The target was a DUF4911 domain-containing protein from Bacteria, and the starting design was an antibody Fv made of a VH and a VL chain. Everything said here about structure and binding was computed; none of it was measured in a laboratory.

Target: MQVLPEECSVRNYLIDPYQIHYLRFIIEAYPGMAVVSTVDSTLGLVSIAVAPGCESDILQILEAERETLKLSEVDLNS

Starting design: VH: EVQLVESGGGLVQPGGSLRLSCAASGLTISDYYMSWVRQAPGKGLEWVSVFWPDGSTNNADSVKGRFTISRDNSKNTLYLQMNSLRAEDTAVYYCAREKGFVGMGVWGQGTTVTVSS VL: DIQMTQSPSSLSASVGDRVTITCRASQSSSSVINWYQQKPGKAPKLLIYAAEWLESGVPSRFSGSGSGTDFTLTISSLQPEDFAIYYCQESDLNTYLYTFGPGTKVDIK

Modelled complex:
Amino acid sequence: MQVLPEECSVRNYLIDPYQIHYLRFIIEAYPGMAVVSTVDSTLGLVSIAVAPGCESDILQILEAERETLKLSEVDLNS
Amino acid sequence: EVQLVESGGGLVQPGGSLRLSCAASGLTISDYYMSWVRQAPGKGLEWVSVFWPDGSTNNADSVKGRFTISRDNSKNTLYLQMNSLRAEDTAVYYCAREKGFVGMGVWGQGTTVTVSS
Amino acid sequence: DIQMTQSPSSLSASVGDRVTITCRASQSSSSVINWYQQKPGKAPKLLIYAAEWLESGVPSRFSGSGSGTDFTLTISSLQPEDFAIYYCQESDLNTYLYTFGPGTKVDIK
Repeated sequence: MQVLPEECSVRNYLIDPYQIHYLRFIIEAYPGMAVVSTVDSTLGLVSIAVAPGCESDILQILEAERETLKLSEVDLNS
Repeated sequence: EVQLVESGGGLVQPGGSLRLSCAASGLTISDYYMSWVRQAPGKGLEWVSVFWPDGSTNNADSVKGRFTISRDNSKNTLYLQMNSLRAEDTAVYYCAREKGFVGMGVWGQGTTVTVSS
Repeated sequence: DIQMTQSPSSLSASVGDRVTITCRASQSSSSVINWYQQKPGKAPKLLIYAAEWLESGVPSRFSGSGSGTDFTLTISSLQPEDFAIYYCQESDLNTYLYTFGPGTKVDIK
């Protein structure tokens, strides 16, 4: 097996749009773990690119904040 | 406190035109996705058209090419221009607001459009 | 392109019954499912958004669940004021097409 480049896993979420800044704040507190991108600020649609090996940590953080964010995972297949 | 009020419904002949208005109060209409949804007598709900905050629009296939959604920010009002009306366009037309959760959380009372000879 | 189904098309139940209504979304997985109640002569009212979240002011006897293509609205203990038609609605986040299911009529027996 060839060594493959490390790739982020991407998960998409609908959250309370008012809380997008808070989501960025809590994720950015953990440098190198994940990147939050706003896909549609009016809908509260965000994308989180999670570094390899950080998936369970990010999911744990998101679960702890689920109620505050009104978080729901969505699948954005084109 | 947040209100959407539709107007402009009425009786119109097939092939005719009508413009519906949705006046908003308690919210700035340009901040939200705004939709028109209709309901034929005794039938279910049918989405008609949506207006994005950035000015983009999308229409249901059943009205594409005949209906045009528009917004006047200075009047805080959403419009639906309906051309080439058909009997199957007969319905109560609702204006609805959504934000952030992709659900239509604020609805107007509806305005009735009847397309009949 | 999205076609939704609801089951059952109608039901009768007694006050206090647990009622379950199901909704099947199309093949698309890029969608958000919402649930609405509509009483005769009234505009629809949002109950559940994004499959599971209860809208403010909606009684806690209403709940939603599901993922993928299969979604459920549950009324844990039916009340007389729950006589209504219930609609699921799919929002396609890629195309911004919105599709309503055909509705489920709930009669109190």

Residues are numbered sequentially along each chain.

In the starting model, the antibody sat across a surface built from several separated stretches of the target. On the VH side, Tyr33 in CDR-H1 hydrogen-bonded to target Asp40 and lay against Thr42 and Leu43. Pro53 in CDR-H2 also touched Thr42, and Val102 in CDR-H3 met Leu14. The VL side reached the rest of the site. Ser29 and Ser30 in CDR-L1 hydrogen-bonded to Asp75, Ser30 through its backbone, while Val32 rested on Leu14. In CDR-L2, Glu52 formed a salt bridge with Arg66, and Trp53 covered Arg66, Glu67, Lys70 and Leu71, with further hydrogen bonds to the backbone of Leu71 and to Ser72. In CDR-L3, Leu93 packed against Val74 and Leu76, and Asn94 hydrogen-bonded to the backbone of Asn77.

## VL Leu93→Trp

Versus the parent, here the starting design, VL Leu93→Trp was predicted to bind worse. Leu93 sat in CDR-L3, where its nonpolar side chain packed on target Val74 and Leu76. The model could not place the tryptophan reliably, so its contacts are unknown. A likely reason is size: tryptophan is much bulkier than leucine and may not have fitted the same spot. The parent was unchanged.

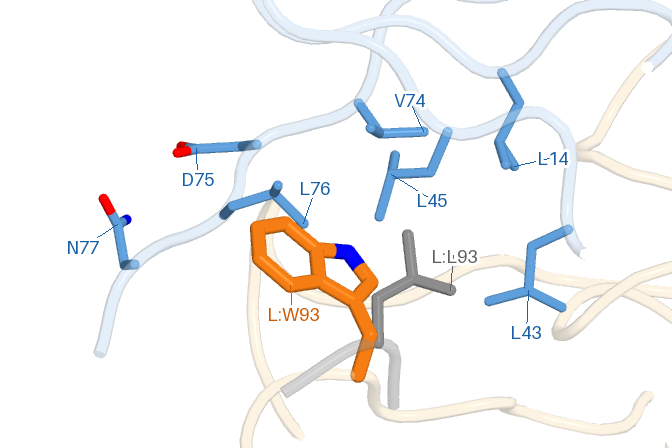
VL Leu93→Trp laid onto the earlier design's pose, near target Leu14, Leu43, Val74 and Leu76, with the old side chain in gray, the new one in orange and the target's residues in blue. The close-ups each come from a single predicted structure, whose polar contacts are dashed; a bond that most other predictions lack is treated as absent in the text.

## VL Trp53→Tyr

The mutation VL Trp53→Tyr made the antibody bind the target worse, according to the prediction. Trp53, in CDR-L2, spread over target Arg66, Glu67, Lys70 and Leu71 and hydrogen-bonded to the Leu71 backbone and to Ser72. No dependable position emerged for the tyrosine. Tyrosine is also aromatic but smaller, so it may have covered less of this broad surface. The parent stayed in place.

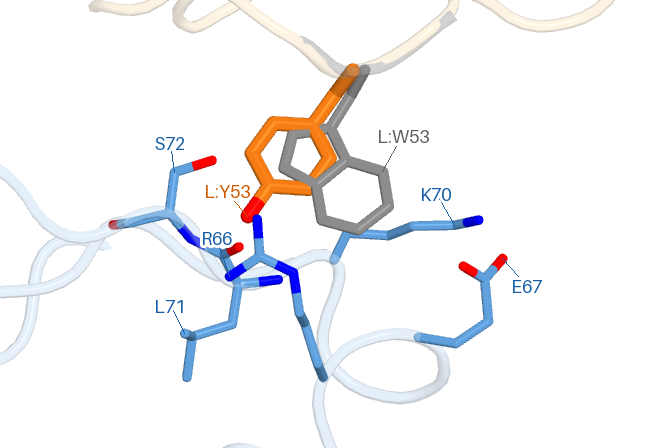
VL Trp53→Tyr laid onto the earlier design's pose, with target Arg66, Glu67, Lys70, Leu71 and Ser72.

## VH Tyr33→Trp

With VH Tyr33→Trp, binding was expected to decrease relative to the parent. Tyr33, in CDR-H1, combined a hydrogen bond to target Asp40 with packing on Thr42 and Leu43. The replacement's placement was too uncertain to interpret. Tryptophan is larger and has no hydroxyl group, so it probably could not reproduce tyrosine's mixture of polar and nonpolar contact. The starting design remained the parent.

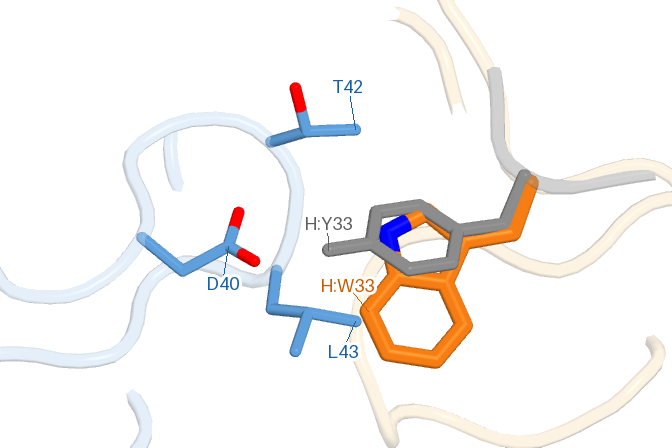
VH Tyr33→Trp laid onto the earlier design's pose, with target Asp40, Thr42 and Leu43.

## VL Trp53→Gln

Versus the parent, VL Trp53→Gln was predicted to bind worse. This second mutation at Trp53 replaced the aromatic ring that lay over target Arg66, Glu67, Lys70 and Leu71 with a smaller, polar amide. The glutamine could not be positioned with confidence. It can form hydrogen bonds, but it lacks the large ring, which may be what this surface needed most. The variant was not carried forward.

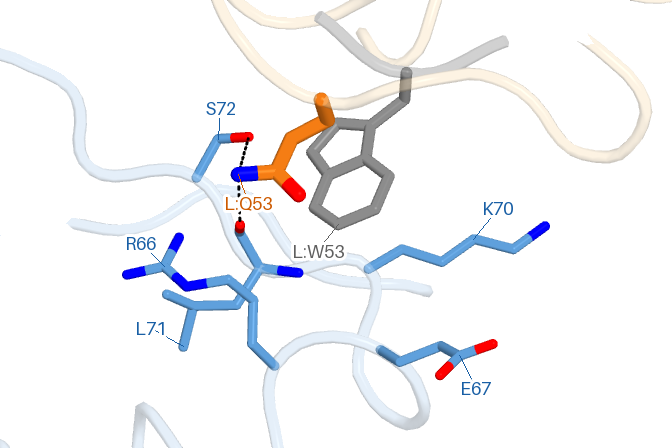
VL Trp53→Gln, with target Arg66, Glu67, Lys70, Leu71 and Ser72.

## VL Leu93→Met

The mutation VL Leu93→Met made the antibody a poorer binder in the prediction. It exchanged one nonpolar side chain for another at the CDR-L3 position facing target Val74 and Leu76. Where the methionine settled was unclear. Since its character is close to that of leucine, the loss suggests that shape mattered here as well as greasiness; methionine is longer and more flexible. The parent did not change.

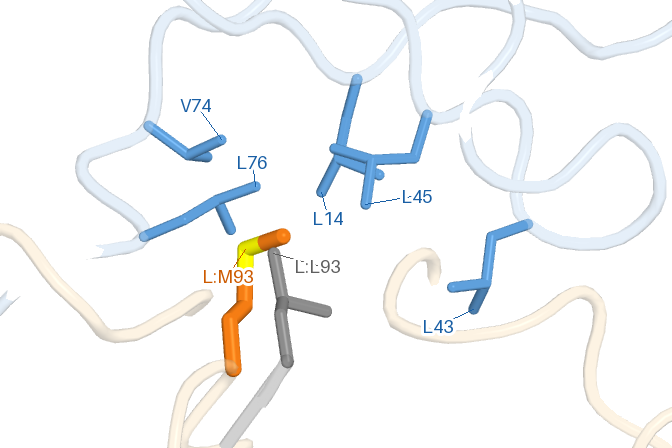
VL Leu93→Met, with target Leu14, Leu43, Leu45, Val74 and Leu76.

## VL Ser29→Gly + VL Ser30→Leu

With VL Ser29→Gly and VL Ser30→Leu made together, binding was expected to fall below that of the parent. These CDR-L1 neighbors both engaged target Asp75: Ser29 by a hydrogen bond, Ser30 by one between backbones. Neither new residue was modelled clearly. Glycine has no side chain to offer a polar contact, while leucine adds nonpolar bulk beside an acidic residue. Either could have contributed, and this variant cannot separate them. The parent was kept.

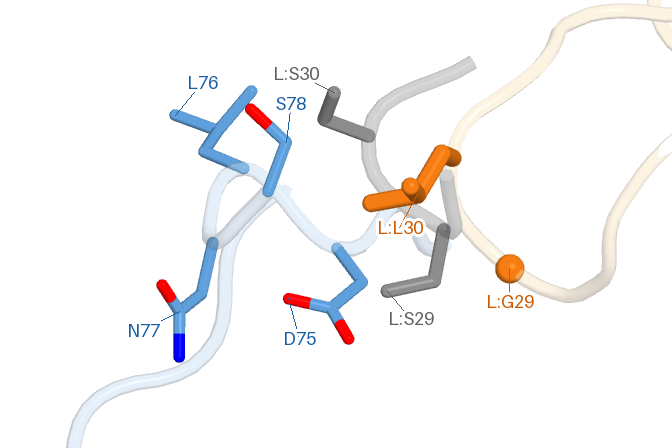
VL Ser29→Gly and VL Ser30→Leu, with target Asp75, Leu76, Asn77 and Ser78.

## VH Lys99→Trp

Versus the parent, VH Lys99→Trp was predicted to bind better. In CDR-H3, Lys99 had made no lasting contact with the target. The tryptophan packed on target Tyr18, probably gaining from the match between aromatic side chains where the lysine had contributed little. This variant became the new parent, so later mutations were made with Trp99 present.

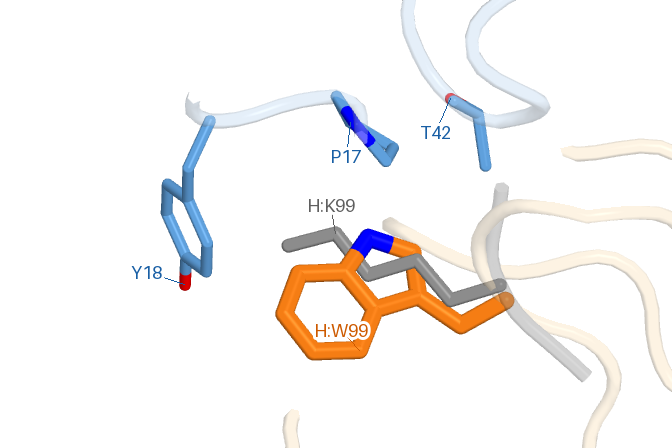
VH Lys99→Trp, with target Pro17, Tyr18 and Thr42.

## VL Leu93→Thr

The mutation VL Leu93→Thr made the antibody bind the target far worse, as predicted against the new parent. Leu93 still packed on target Val74 and Leu76. The threonine had no trustworthy modelled position. It is smaller than leucine and carries a hydroxyl group, so it was probably a poor substitute beside these nonpolar residues. The Trp99 design remained the parent.

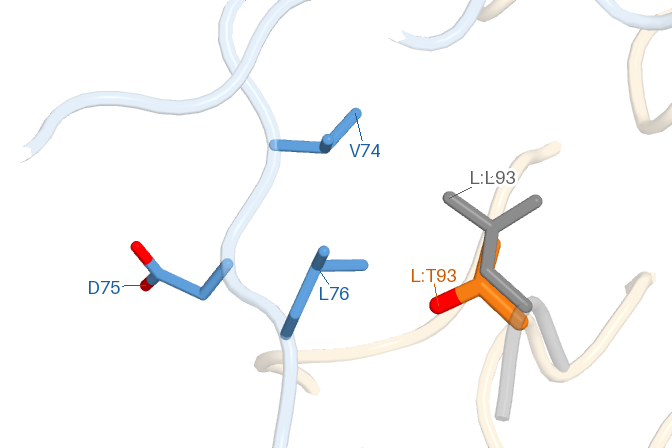
VL Leu93→Thr laid onto the earlier design's pose, with target Val74, Asp75 and Leu76.

## VH Phe101→Leu

With VH Phe101→Leu, binding was expected to stay about level with the parent. Phe101, in CDR-H3, packed on target Ile15, Asp16 and Lys70. Leu101 instead met Leu14 and Leu43 and formed a backbone-to-backbone hydrogen bond with Leu43. One set of contacts seems to have made up for the other. With no predicted gain, the variant was not carried forward, and position 101 remained phenylalanine.

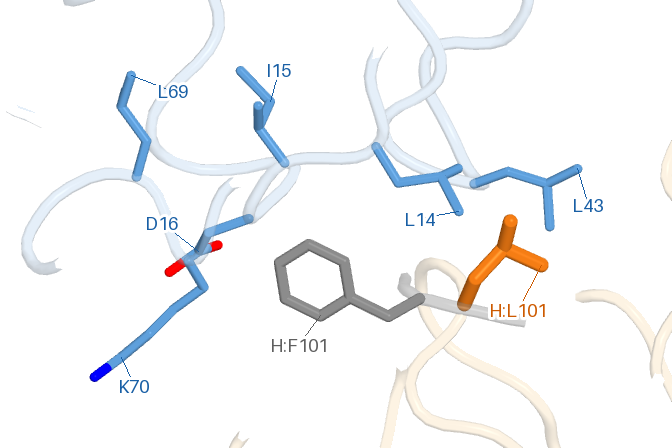
VH Phe101→Leu, with target Leu14, Ile15, Asp16, Leu43, Leu69 and Lys70.

## VL Val32→Trp

Versus the parent, VL Val32→Trp was predicted to bind far worse. Val32 was a compact nonpolar residue in CDR-L1 resting on target Leu14. The model gave no reliable placement for the tryptophan. Its character was not obviously unsuitable next to leucine, so its much greater size is the likelier problem. The parent was retained.

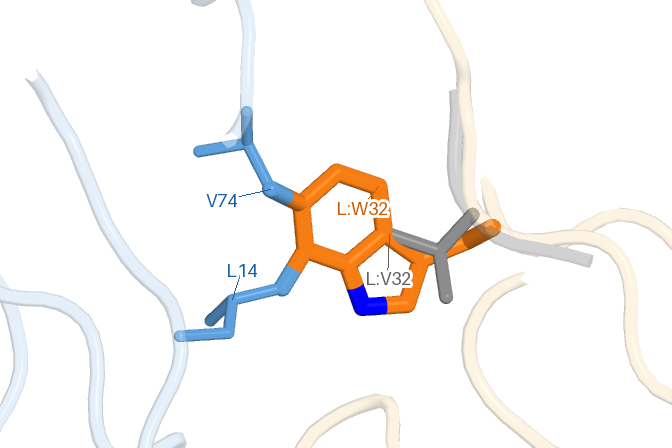
VL Val32→Trp, with target Leu14 and Val74.

## VL Leu93→His

The mutation VL Leu93→His made the antibody a far weaker binder by prediction. It put a polar ring at the position where leucine packed on target Val74 and Leu76. The histidine's location could not be established. Polarity probably counted against it, as this part of the target offered mainly nonpolar side chains. Leu93 stayed in the parent.

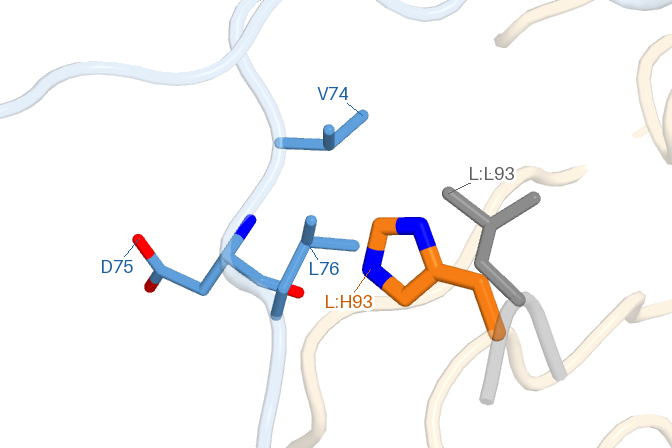
VL Leu93→His laid onto the earlier design's pose, with target Val74, Asp75 and Leu76.

## VH Gly100→Ala + VL Ser30→Tyr

With VH Gly100→Ala and VL Ser30→Tyr combined, binding was expected to decrease relative to the parent. Both positions worked through their backbones: Gly100 hydrogen-bonded to the backbone of target Thr42, and Ser30 to that of Asp75. Neither replacement was placed convincingly. Added side-chain bulk may have disturbed one or both of these close approaches, but the combination does not show which. The parent was unaltered.

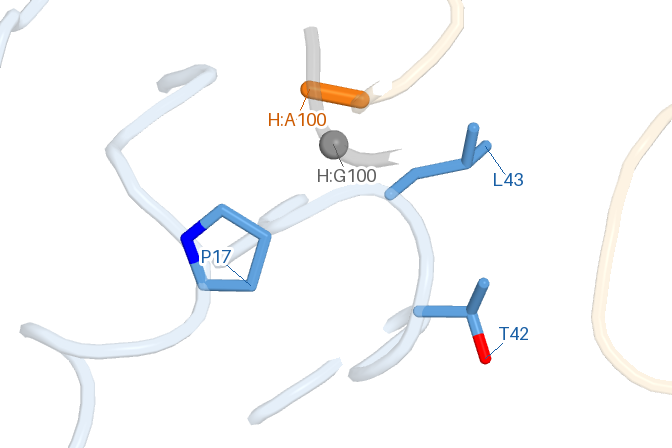
VH Gly100→Ala from this variant, with target Pro17, Thr42 and Leu43.

## VL Glu52→Met + VL Asn94→Gly

Versus the parent, VL Glu52→Met plus VL Asn94→Gly was predicted to bind worse. Glu52 formed a salt bridge with target Arg66, whereas Asn94 made only slight contact with Leu76 and Asn77. The new residues could not be located securely. Methionine is uncharged and cannot form a salt bridge, which offers a plausible reason, though the share due to Asn94→Gly is unknown. The parent kept both original residues.

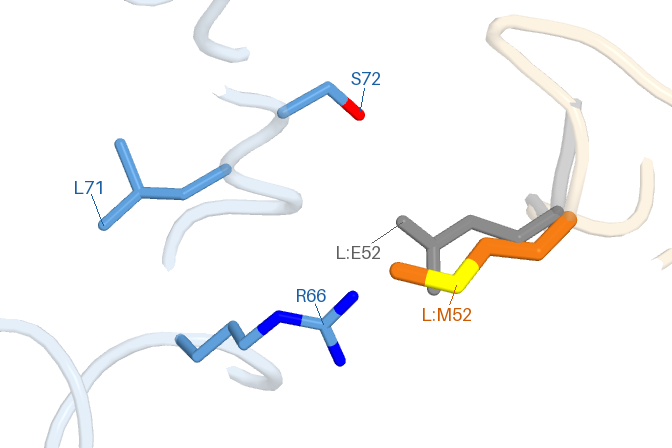
VL Glu52→Met from this variant laid onto the earlier design's pose, with target Arg66, Leu71 and Ser72.

## VH Phe101→Tyr

The mutation VH Phe101→Tyr made the antibody bind the target better, according to the prediction. Tyr101 kept the packing on target Ile15, Asp16 and Lys70 and added Leu14. Its side chain also hydrogen-bonded to the backbone of Ile15, Asp16, Leu69 and Lys70, while its own backbone bonded to that of Leu43. Elsewhere, VH Trp99 gained a hydrogen bond to the Thr42 backbone, VH Val102 lost its contact with Leu14, and VL Trp53 lost its bond to Ser72. The likeliest benefit came from tyrosine's hydroxyl, which added polar contact while retaining an aromatic ring. This variant became the parent.

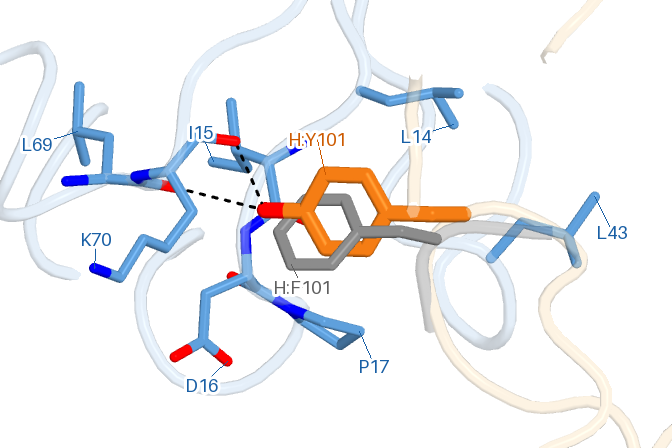
VH Phe101→Tyr, with target Leu14, Ile15, Asp16, Pro17, Leu43, Leu69 and Lys70.

## VH Glu98→Ile + VH Val102→Thr

With VH Glu98→Ile and VH Val102→Thr together, binding was expected to increase greatly relative to the parent. Glu98 had made no stable target contact, and Ile98 only grazed target Thr42 and Leu43. Position 102 packed on Leu43 before and after. Hydrogen bonds from Trp99 to the Thr42 backbone and from Tyr101 to the Ile15 backbone disappeared. These contacts do not explain so large a predicted gain, nor can it be assigned to either mutation. The pair was carried forward in the new parent.

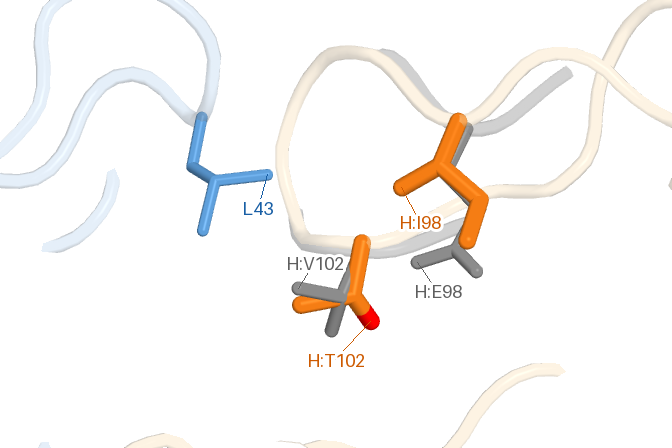
VH Glu98→Ile and VH Val102→Thr, with target Leu43.

## VL Leu93→Tyr

Versus the parent, VL Leu93→Tyr was predicted to bind worse. Tyr93 was placed clearly: it kept the packing on target Val74 and Leu76, and added contact with Asp75 and a hydrogen bond to that residue's backbone. However, the backbone hydrogen bond between VL Ser30 and Asp75 was lost. That loss may have offset the local gains, although the contacts alone do not settle the matter. The parent stood.

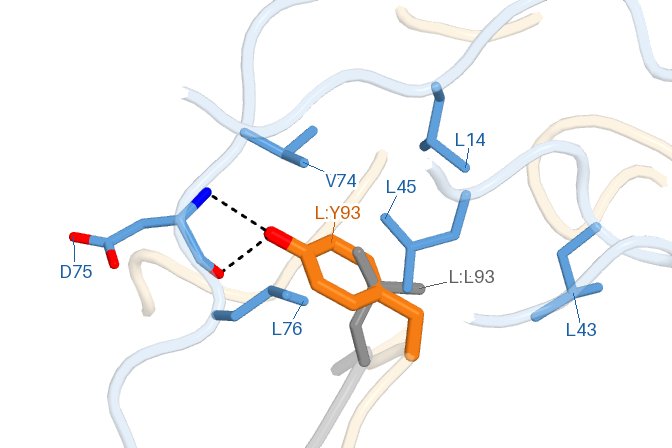
VL Leu93→Tyr, with target Leu14, Leu43, Leu45, Val74, Asp75 and Leu76.

## The final design

The best design overall was therefore the parent carrying VH Glu98→Ile, Lys99→Trp, Phe101→Tyr and Val102→Thr, all in CDR-H3. It was predicted to bind far better than the starting design.

Final design: VH: EVQLVESGGGLVQPGGSLRLSCAASGLTISDYYMSWVRQAPGKGLEWVSVFWPDGSTNNADSVKGRFTISRDNSKNTLYLQMNSLRAEDTAVYYCARIWGYTGMGVWGQGTTVTVSS VL: DIQMTQSPSSLSASVGDRVTITCRASQSSSSVINWYQQKPGKAPKLLIYAAEWLESGVPSRFSGSGSGTDFTLTISSLQPEDFAIYYCQESDLNTYLYTFGPGTKVDIK

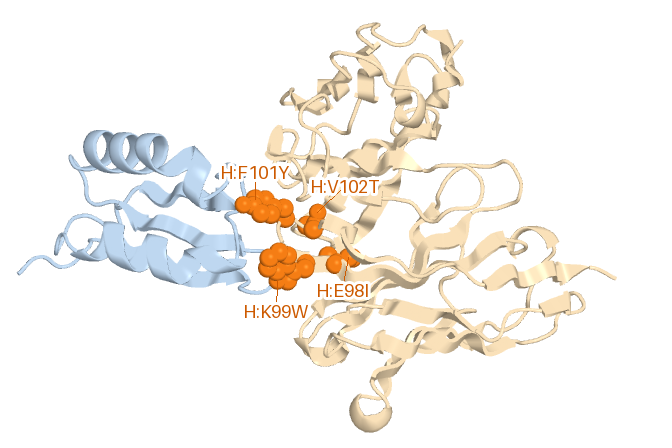
The whole final complex, with the target in pale blue, the binder in pale orange and the side chains that differ from the start shown as orange spheres.

## What this target wants from a binder

The predictions favored an aromatic CDR-H3. At VH 99, tryptophan suited target Tyr18 better than lysine did. At VH 101, tyrosine joined ring packing to hydrogen bonds with the target's backbone, whereas leucine merely matched phenylalanine. Isoleucine at VH 98 and threonine at VH 102 were favored only as a pair, for reasons the contacts left open. VH Tyr33 was best kept for its combined contact with Asp40, Thr42 and Leu43.

On the VL side, the predictions favored a large aromatic tryptophan at position 53, a compact valine at 32 beside Leu14, and leucine at 93 against Val74 and Leu76. Bulky, polar and even closely similar replacements at 93 all fared worse. An acidic residue at VL 52 suited Arg66, and small residues at VL 29 and 30 and VH 100 suited the close contacts with Asp75 and Thr42, but these lessons are tentative because those positions were changed only in combinations.